User: I'd like to learn what makes a binder better against the target MraZ, a bacterial transcriptional regulator. Here are the sequences.
Target: MSGELPYSIDQKGRMSFPQRFRDIIGERFMLTRGANHRLVAYSEEKWQSLVDKISAMHPGREKEMLTHMYVKGANPVETDKLGRILVPQALREYAGLIKDVYVVGAIDVAEIWDKSTYEDYTQSIDTEALYAAMAALE
Starting binder: SPEEDREIVIEALSVILNYGGKGEEILKRKVDEVKAKAKSERTIKLIDKFVEMYKNGKTEELMEILVALI

In silico complex, binder last:
């Protein structure tokens, strides 16, 4: 998955989700919190793999933080006949989703961002360092 | 090998996330143990960057890198 696609979310939390991303992650997927007030969309298979790996970690601070961020707040979502999802209110509040959003392809996951939050994030020096670090391992 | 470097990077992220709250001296010792296993300067520099990110409050970004690698 790749690209930065502009969408809108309505006051009830409904938004379109890109067909080409749904072709990869499915019409049913898991939506959870991500870093920097984004949401992350996982296929059911990717979600289960992540949960299994976190579950296998030794007890400690790392496992607690990952469980809190990625597991406890997760919500299943399903696209409707018009290709829309309903973003749960708790996740909308976390990400500050009001009207203008981006749906961003991030290889094997998709991200949902408030437009202003995403634009501020992409101007960060630390953002460039993060992407460079991840690319260096591939 | 890329697989060995990946495992060392994952270990470094785990050490930082588990020990980052234990004080700088403890974190440095644990990170230095992982760096001693590193097979390349690139991996060492990447680990140093992760420590810098932690000190700058970028813990959530480190978690996302770890999740992407595991």
């Amino acid at each position: 998955m790749s690209g930065e696609l502009p969408y809108s979310i309505d006051q009830k939390g409904r938004m379109s989700f890109p067909q080409r991303f749904r072709d990869i992650i499915g019409e049913r997927f898991m939506l959870t919190r991500g870093a920097n007030h984004r949401l992350v969309a996982y296929s059911e298979e990717k979600w289960q793999s992540l949960v299994d790996k976190i579950s296998a970690m030794h007890p400690g601070r790392e496992k607690e933080m990952l469980t809190h961020m990625y597991v406890k707040g997760a919500n299943p979502v399903e696209t409707d006949k018009l290709g829309r999802i309903l973003v749960p209110q708790a996740l909308r509040e976390y990400a500050g989703l009001i009207k203008d959003v981006y749906v961003v392809g991030a290889i094997d996951v998709a991200e949902i961002w408030d437009k202003s939050t995403y634009e501020d994030y992409t101007q960060s020096i630390d953002t460039e360092a993060l992407y460079a670090a991840m690319a260096a391992l591939e | 090998s890329p697989e060995e470097d990946r495992e060392i990077v994952i270990e470094a992220l785990s050490v930082i996330l588990n020990y980052g709250g234990k004080g700088e001296e403890i974190l440095k010792r644990k990170v230095d143990e992982v760096k001693a296993k590193a097979k390349s300067e690139r991996t060492i520099k990447l680990i140093d960057k992760f420590v810098e990110m932690y000190k700058n409050g970028k813990t959530e970004e480190l978690m996302e890198i770890l999740v992407a690698l595991i």
Where does the binder sit, and what does it hold?

Expert: It covers a mixed patch of the target. Greasy residues (L50, M65, L66, M69, Y70, L130, A133, L137) lie beside charged ones (K53, R61, E62, R38), with a polar edge at A35 and N36. The binder's helix 1 meets the target's R61 to M65 stretch: L17 packs there and N18 hydrogen-bonds. Its helix 3 lays L46 and F50 on A133. Its helix 4 does the most, with E60 and E61 at N36, E64 in a salt bridge with R38, and M63, I65 and V67 on greasy residues. Structures and effects are all computed: each effect is an interface score from a structure prediction model, and no experiment has confirmed any of them.

User: Trial 1 makes N18G/G20K, both in helix 1. How does it do?

Expert: It is predicted to bind much more weakly than the starting design, which stays the template. In the template, N18 hydrogen-bonds to the target's E62 and to the backbone of R61 and E62, while G20 only grazes R61. With the changes, the model finds no reliable placement for the binder. Glycine has no side chain to make N18's bonds, which may be the reason, though G20K is not tested separately.

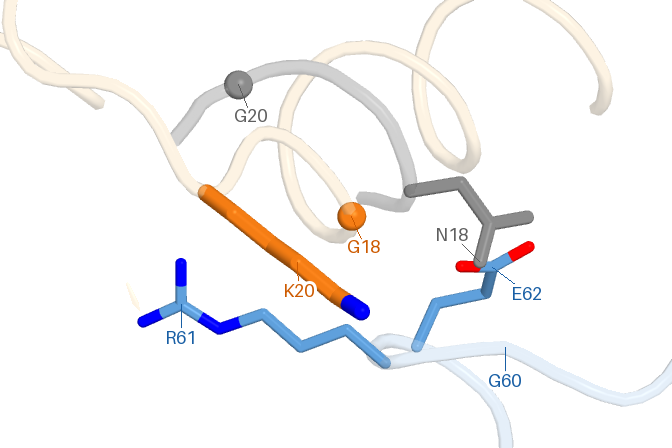
N18G/G20K beside the target's G60, R61 and E62, with old side chains gray, new ones orange and target residues blue. Only one of the repeated predictions is pictured each time, with dashes for its possible hydrogen bonds; the discussion ignores those that don't recur across predictions.

User: Trial 2 turns to helix 3 with R42T/F50M. What does the model say?

Expert: The pair is strongly disfavored by the calculation, so the template is unchanged. R42 has only a slight touch on the target's A136, whereas F50 packs against A133. The variant has no trustworthy pose, so its new contacts can't be read. Losing the aromatic ring at 50 is a possible cause, but the two changes come together.

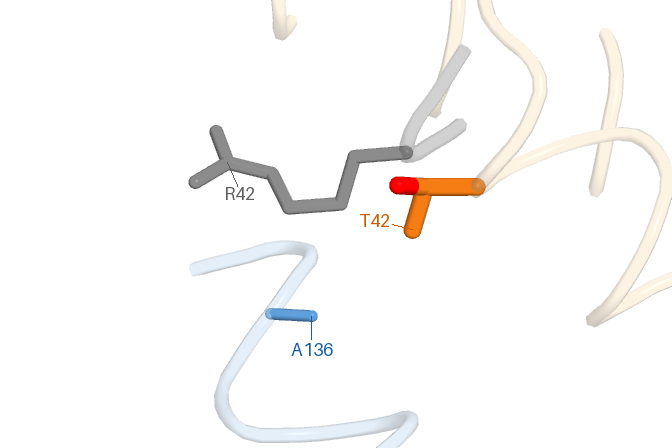
R42T near the target's A136.

User: Trial 3 is G21H/A68K, one change in helix 1 and one in helix 4. Does it help?

Expert: Yes, it outperforms the template in silico and becomes the new one. G21 merely brushes the target's R61, while H21 packs against it. A68 has no steady contact, while K68 lies along M134. Nearby, the binder's M63 gains packing on the target's M69, though E60 loses a hydrogen bond to the backbone of N36. Larger side chains probably help by covering more of the target, but the credit can't be divided.

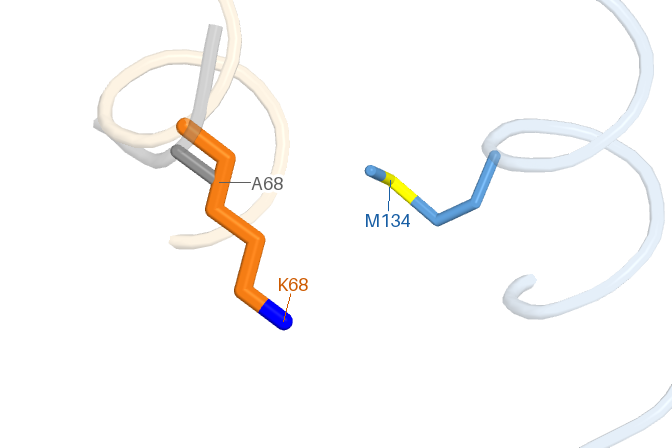
A68K near the target's M134.

User: Trial 4 combines S14R in helix 1 with L46A in helix 3. What happens?

Expert: It is far less likely to bind, by the model, and the template stays. S14 hydrogen-bonds to the target's E62, and R14 replaces that with packing and a salt bridge. A46 rests on A132 where L46 packed on A133. Elsewhere, the binder's K49 gains a salt bridge with D126, but V9 lets go of L137 and L17 lets go of M65. Those greasy losses may outweigh the new charge pairs; which change causes them is unclear.

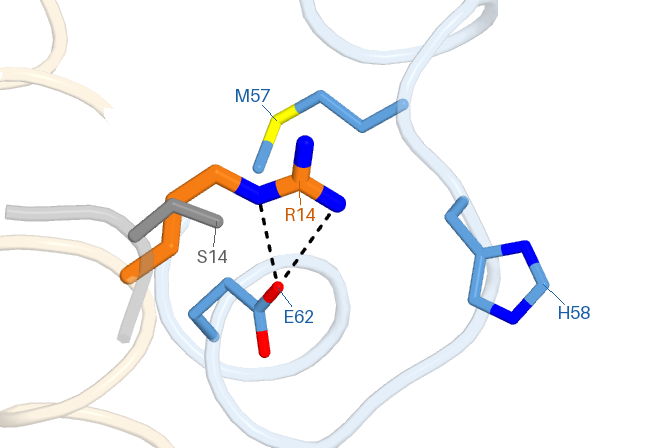
S14R near the target's M57, H58 and E62.

User: Trial 5 makes E3S/L66V, in helices 1 and 4. Better or worse?

Expert: It is superior by the score and becomes the template. Residue 3 touches nothing on the target before or after. L66 packs against the target's E62, while V66 only skims E62 and the target's own L66. Meanwhile H21 gains a hydrogen bond to R61, and N18 keeps its bonds to the backbone of R61 and E62 but loses its other contacts with E62. These contacts don't clearly explain the gain, and neither change can claim it alone.

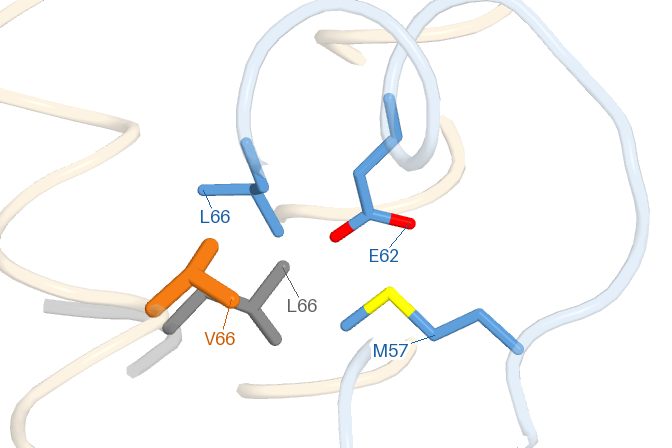
L66V near the target's M57, E62 and L66.

User: Trial 6 tries N18W/E64V, in helices 1 and 4. How does it compare?

Expert: It underperforms the template by a wide margin in silico, so nothing is carried forward. N18 holds the backbone of the target's R61 and E62. E64 forms a salt bridge with R38, hydrogen-bonds to Y70 and to the backbone of A35, and sits close to the like-charged E111. No dependable pose emerges for the variant. Valine has no charge to pair with R38, a likely handicap, but bulky W18 could also be at fault.

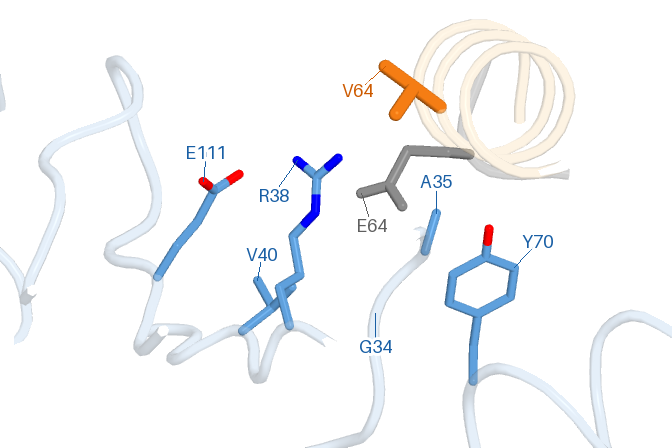
E64V among the target's G34, A35, R38, V40, Y70 and E111.

User: Trial 7 brings S14R back, now with R42E in helix 3. What is the result?

Expert: It is predicted to bind much more weakly, and the template holds. R14 again trades a hydrogen bond to the target's E62 for packing and a salt bridge. R42 packs on A136, and E42 makes no steady contact. That lost packing may contribute, but the contacts don't account for so large a drop.

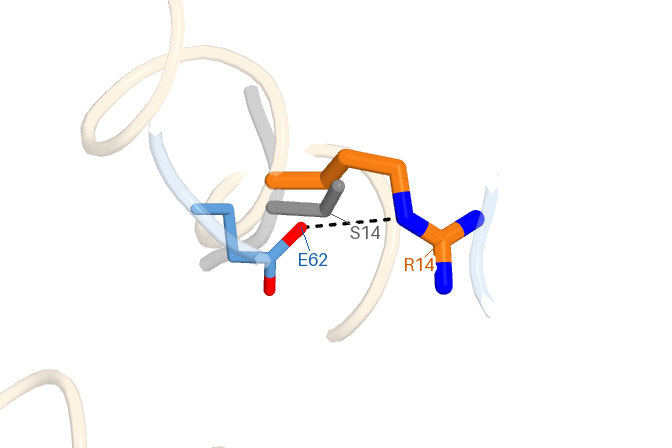
S14R near the target's E62.

User: Trial 8 is R6Y/L17V, both in helix 1. Does the template change?

Expert: No, the pair is far inferior by the score. R6 has a faint touch on the target's L137, while L17 packs on E62 and M65. The variant's placement is too uncertain to show what replaces them. Valine is smaller than leucine and may fill the space at M65 less well, though R6Y changes at the same time.

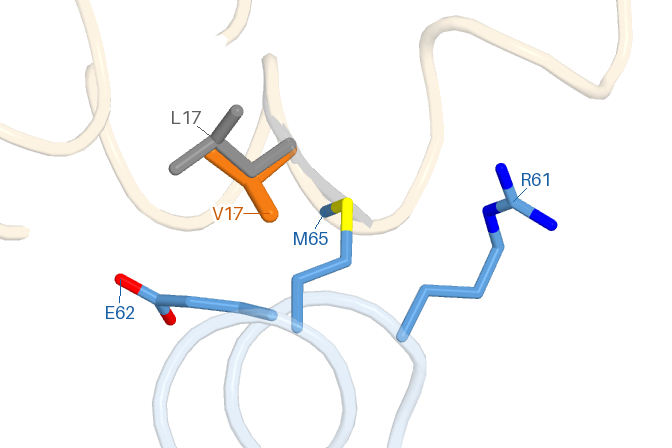
L17V, laid onto the earlier design's pose, near the target's R61, E62 and M65.

User: Trial 9 changes two acids in helix 4, E60K/E64D. What does the calculation favor?

Expert: It favors the template by a large margin. E60 packs on the target's A35 and M69, and K60 keeps only M69. D64 keeps the salt bridge with R38 and packing on A35, but gives up the hydrogen bonds to Y70 and to the backbone of A35. L17 also loses M65. Swapping a negative charge for a positive one at 60 may be what hurts, but this trial doesn't separate it from E64D.

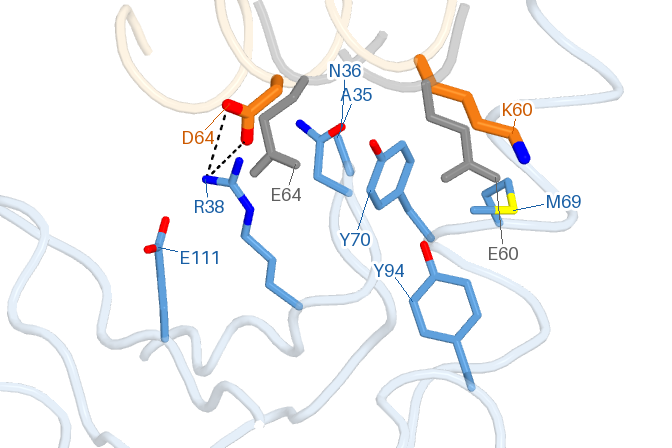
E60K/E64D among the target's A35, N36, R38, M69, Y70, Y94 and E111.

User: Trial 10 pairs H21L in helix 1 with E64R in helix 4. How does it fare?

Expert: It is much less likely to bind, by the model, so the template remains. H21 packs on the target's R61 and hydrogen-bonds to it, a bond leucine's side chain cannot make. E64 pairs with R38. The model has no confident placement for the variant. Arginine at 64 would set positive charge against positive R38, a plausible reason for the drop, with H21L a second suspect.

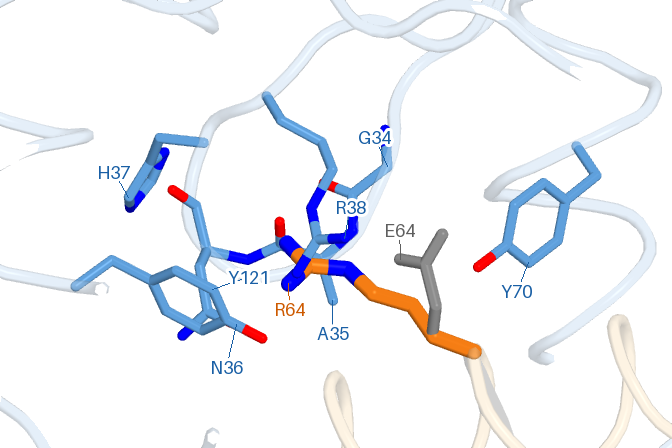
E64R, laid onto the earlier design's pose, near the target's G34, A35, N36, H37, R38, Y70 and Y121.

User: Trial 11 tests L17V/E60R, in helices 1 and 4. And this one?

Expert: It falls far short of the template in silico, and the template stays. L17 packs on the target's E62 and M65, and E60 on A35 and M69. Neither new side chain has a position worth trusting. The shorter valine and the reversed charge at 60 are both reasonable suspects.

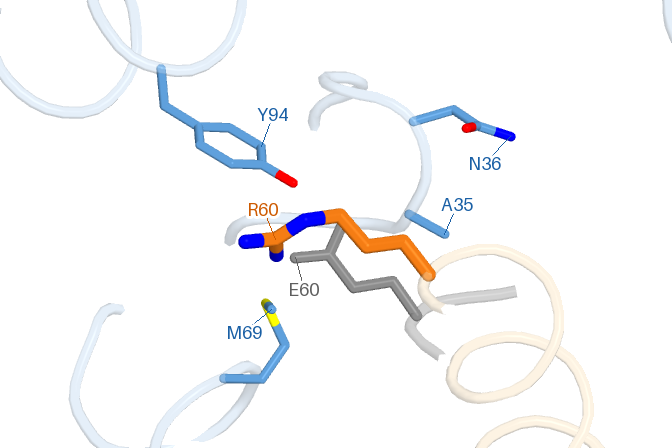
E60R near the target's A35, N36, M69 and Y94.

User: Trial 12 is L46A/K68M, in helices 3 and 4. Any effect?

Expert: Hardly any: the score places it level with the template, which is kept. A46 shifts packing from the target's A133 to A132. K68 sits near the like-charged R38, and M68 removes that charge but only grazes L130. K49 gains packing on E128 and A129. Small gains and losses may cancel out. L46A is also part of trial 4's large drop, so this result casts more suspicion on S14R there, without proving it.

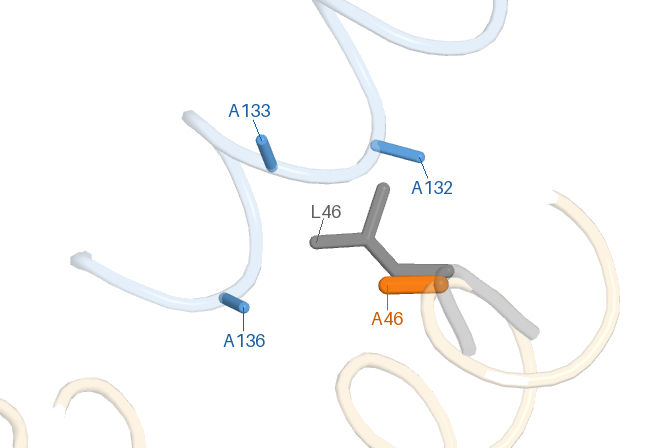
L46A near the target's A132, A133 and A136.

User: Trial 13 tries E64D again, this time with K22E in helix 1. What does the model predict?

Expert: Tighter binding than the template, so this design replaces it. Residue 22 has no steady contact either way. D64 keeps the salt bridge with the target's R38 and the hydrogen bonds to Y70 and to the backbone of A35. It adds packing on G34 and a hydrogen bond from its own backbone to Y70, and it is no longer listed close to E111. M63 also gains Y70. The shorter acid may suit this spot by keeping its charge away from E111, though K22E could contribute too.

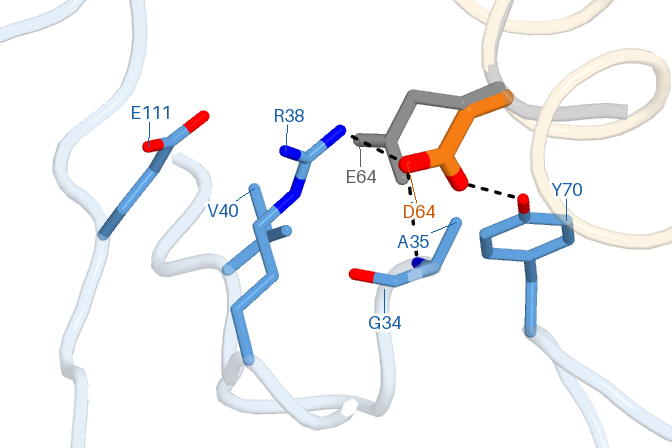
E64D among the target's G34, A35, R38, V40, Y70 and E111.

User: Trial 14 makes E60L/V67E, both in helix 4. How does it score?

Expert: Far below the template, which is unchanged. E60 packs on the target's A35 and M69, and V67 on L50 and Y70. The variant has no reliable pose. A charged glutamate is probably a poor partner for greasy L50, but E60L may do harm as well.

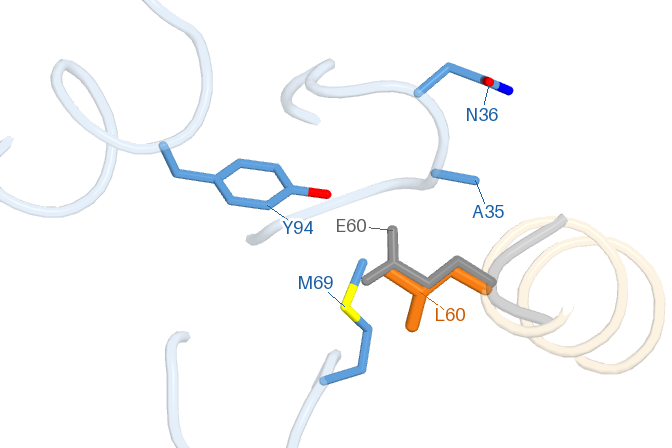
E60L, laid onto the earlier design's pose, near the target's A35, N36, M69 and Y94.

User: Trial 15 stays in helix 4 with E60M/V66Q. Is it an improvement?

Expert: No, the calculation strongly disfavors it, and the template stands. E60 packs on the target's A35 and M69, while V66 barely reaches E62 and the target's L66. No firm pose is predicted. Methionine is greasy and could in principle pack, so the missing negative charge at 60 may matter more, but V66Q clouds the reading.

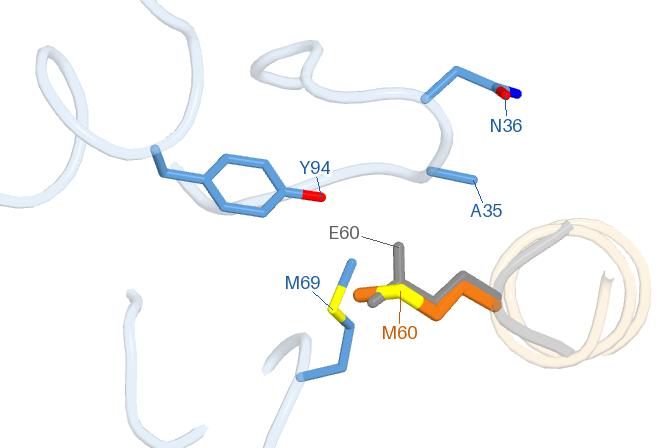
E60M, laid onto the earlier design's pose, near the target's A35, N36, M69 and Y94.

User: Trial 16 is R6Q/I70S, at helix 1 and the loop at the binder's end. What happens?

Expert: It is predicted to bind far more weakly, so the template stays. R6 only skims the target's L137. I70 packs on L50 and K53, and its backbone hydrogen-bonds to K53. The variant can't be placed with confidence. Serine is smaller and more polar than isoleucine and likely packs less well on L50, though R6Q is not ruled out.

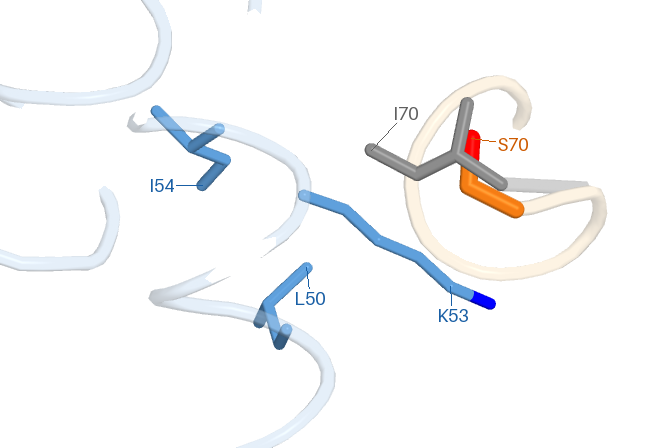
I70S, laid onto the earlier design's pose, near the target's L50, K53 and I54.

User: Trial 17 makes R6Y/E61D, in helices 1 and 4. Where does it land?

Expert: About even with the template, by the model, so the template is kept. Y6 packs on the target's L137, which R6 only grazes. D61 keeps the hydrogen bond to N36 but not the packing. E60 gains a hydrogen bond to the backbone of N36, while M63 loses Y70 and D64 loses G34 and its bond to the backbone of A35. The gains and losses seem to balance.

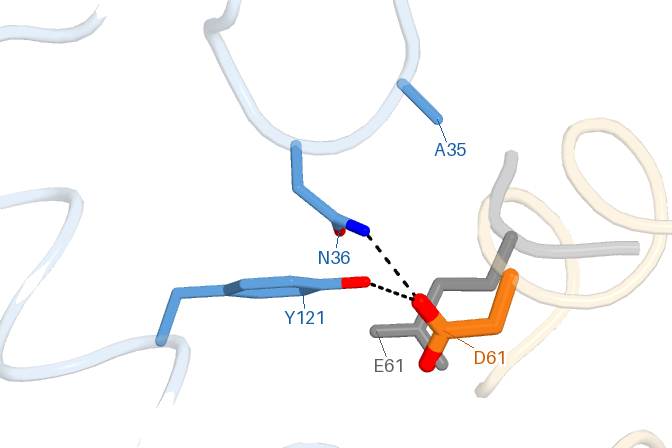
E61D near the target's A35, N36 and Y121.

User: Trial 18 is F50Q/I65F, in helices 3 and 4. Which way does it go?

Expert: Sharply down: it is much inferior by the score, and the template remains. F50 packs on the target's L130, and I65 on L130 and M134. No secure pose replaces them. Glutamine, like methionine in trial 2, lacks the aromatic ring, which may matter here, but the larger F65 could also disturb the packing.

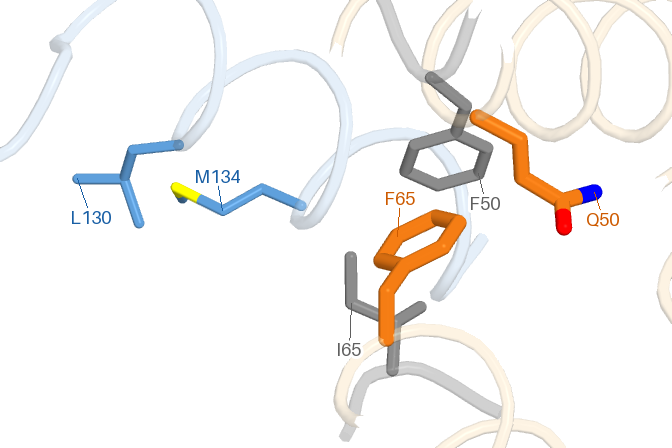
F50Q/I65F near the target's L130 and M134.

User: Trial 19 makes L17F in helix 1 and returns position 64 to glutamate, D64E. Does that beat the template?

Expert: No, it is far less likely to bind, by the model, and the template is kept. F17 still packs on the target's E62 and M65. E64 keeps A35 and the salt bridge with R38, but loses G34 and the hydrogen bonds to Y70 and to the backbone of A35, and is again close to E111. M63 loses Y70. The longer acid's nearness to E111 may cost something, yet glutamate served in earlier templates, so L17F is also suspect.

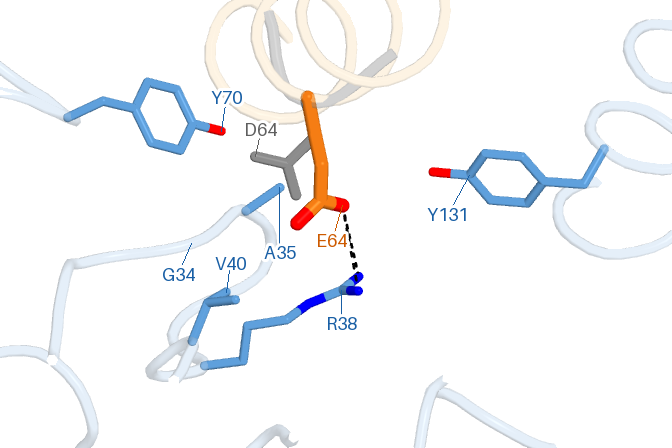
D64E among the target's G34, A35, R38, V40, Y70 and Y131.

User: Which design is the best overall, then?

Expert: The template from trial 13. It carries G21H/A68K, E3S/L66V and K22E/E64D, and is predicted to bind far more tightly than the starting design.
Best design: SPSEDREIVIEALSVILNYGHEGEEILKRKVDEVKAKAKSERTIKLIDKFVEMYKNGKTEELMDIVVKLI

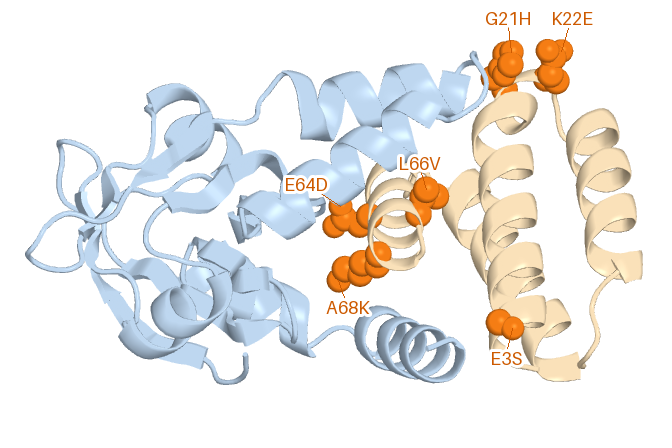
The whole complex, with the target pale blue, the binder pale orange, and the side chains that differ from the start as orange spheres.

User: What does this target want from a binder?

Expert: The predictions favor an acid at binder position 64, facing the target's R38, Y70 and A35. Aspartate is in the best design, while valine and arginine appear only in large losses. They also favor keeping E60 beside A35 and M69, since lysine, arginine, leucine and methionine all come with large drops, each alongside another change.

On helix 1, the predictions favor N18 for the backbone of the target's R61 and E62, with glycine and tryptophan both in losing pairs. They favor leucine at 17, against E62 and M65: the smaller valine and the larger phenylalanine both accompany steep losses. S14 looks safer than arginine, despite the salt bridge arginine gains with E62. H21 suits R61 and arrives in a winning pair, while leucine there is part of a losing one.

Greasy side chains suit the greasy patches: F50 and I65 at L130, V67 at L50 and Y70, and I70 at L50 and K53. Polar or charged replacements at 50, 67 and 70 occur only in losing pairs. Positions 46, 61 and 68 look more forgiving, as does 6 when it becomes tyrosine.

What to avoid, then, is positive charge facing R38, loss of the acid at 60, and polar groups on the greasy patches. Nearly all of this comes from paired changes, so each lesson is a lead to test one change at a time.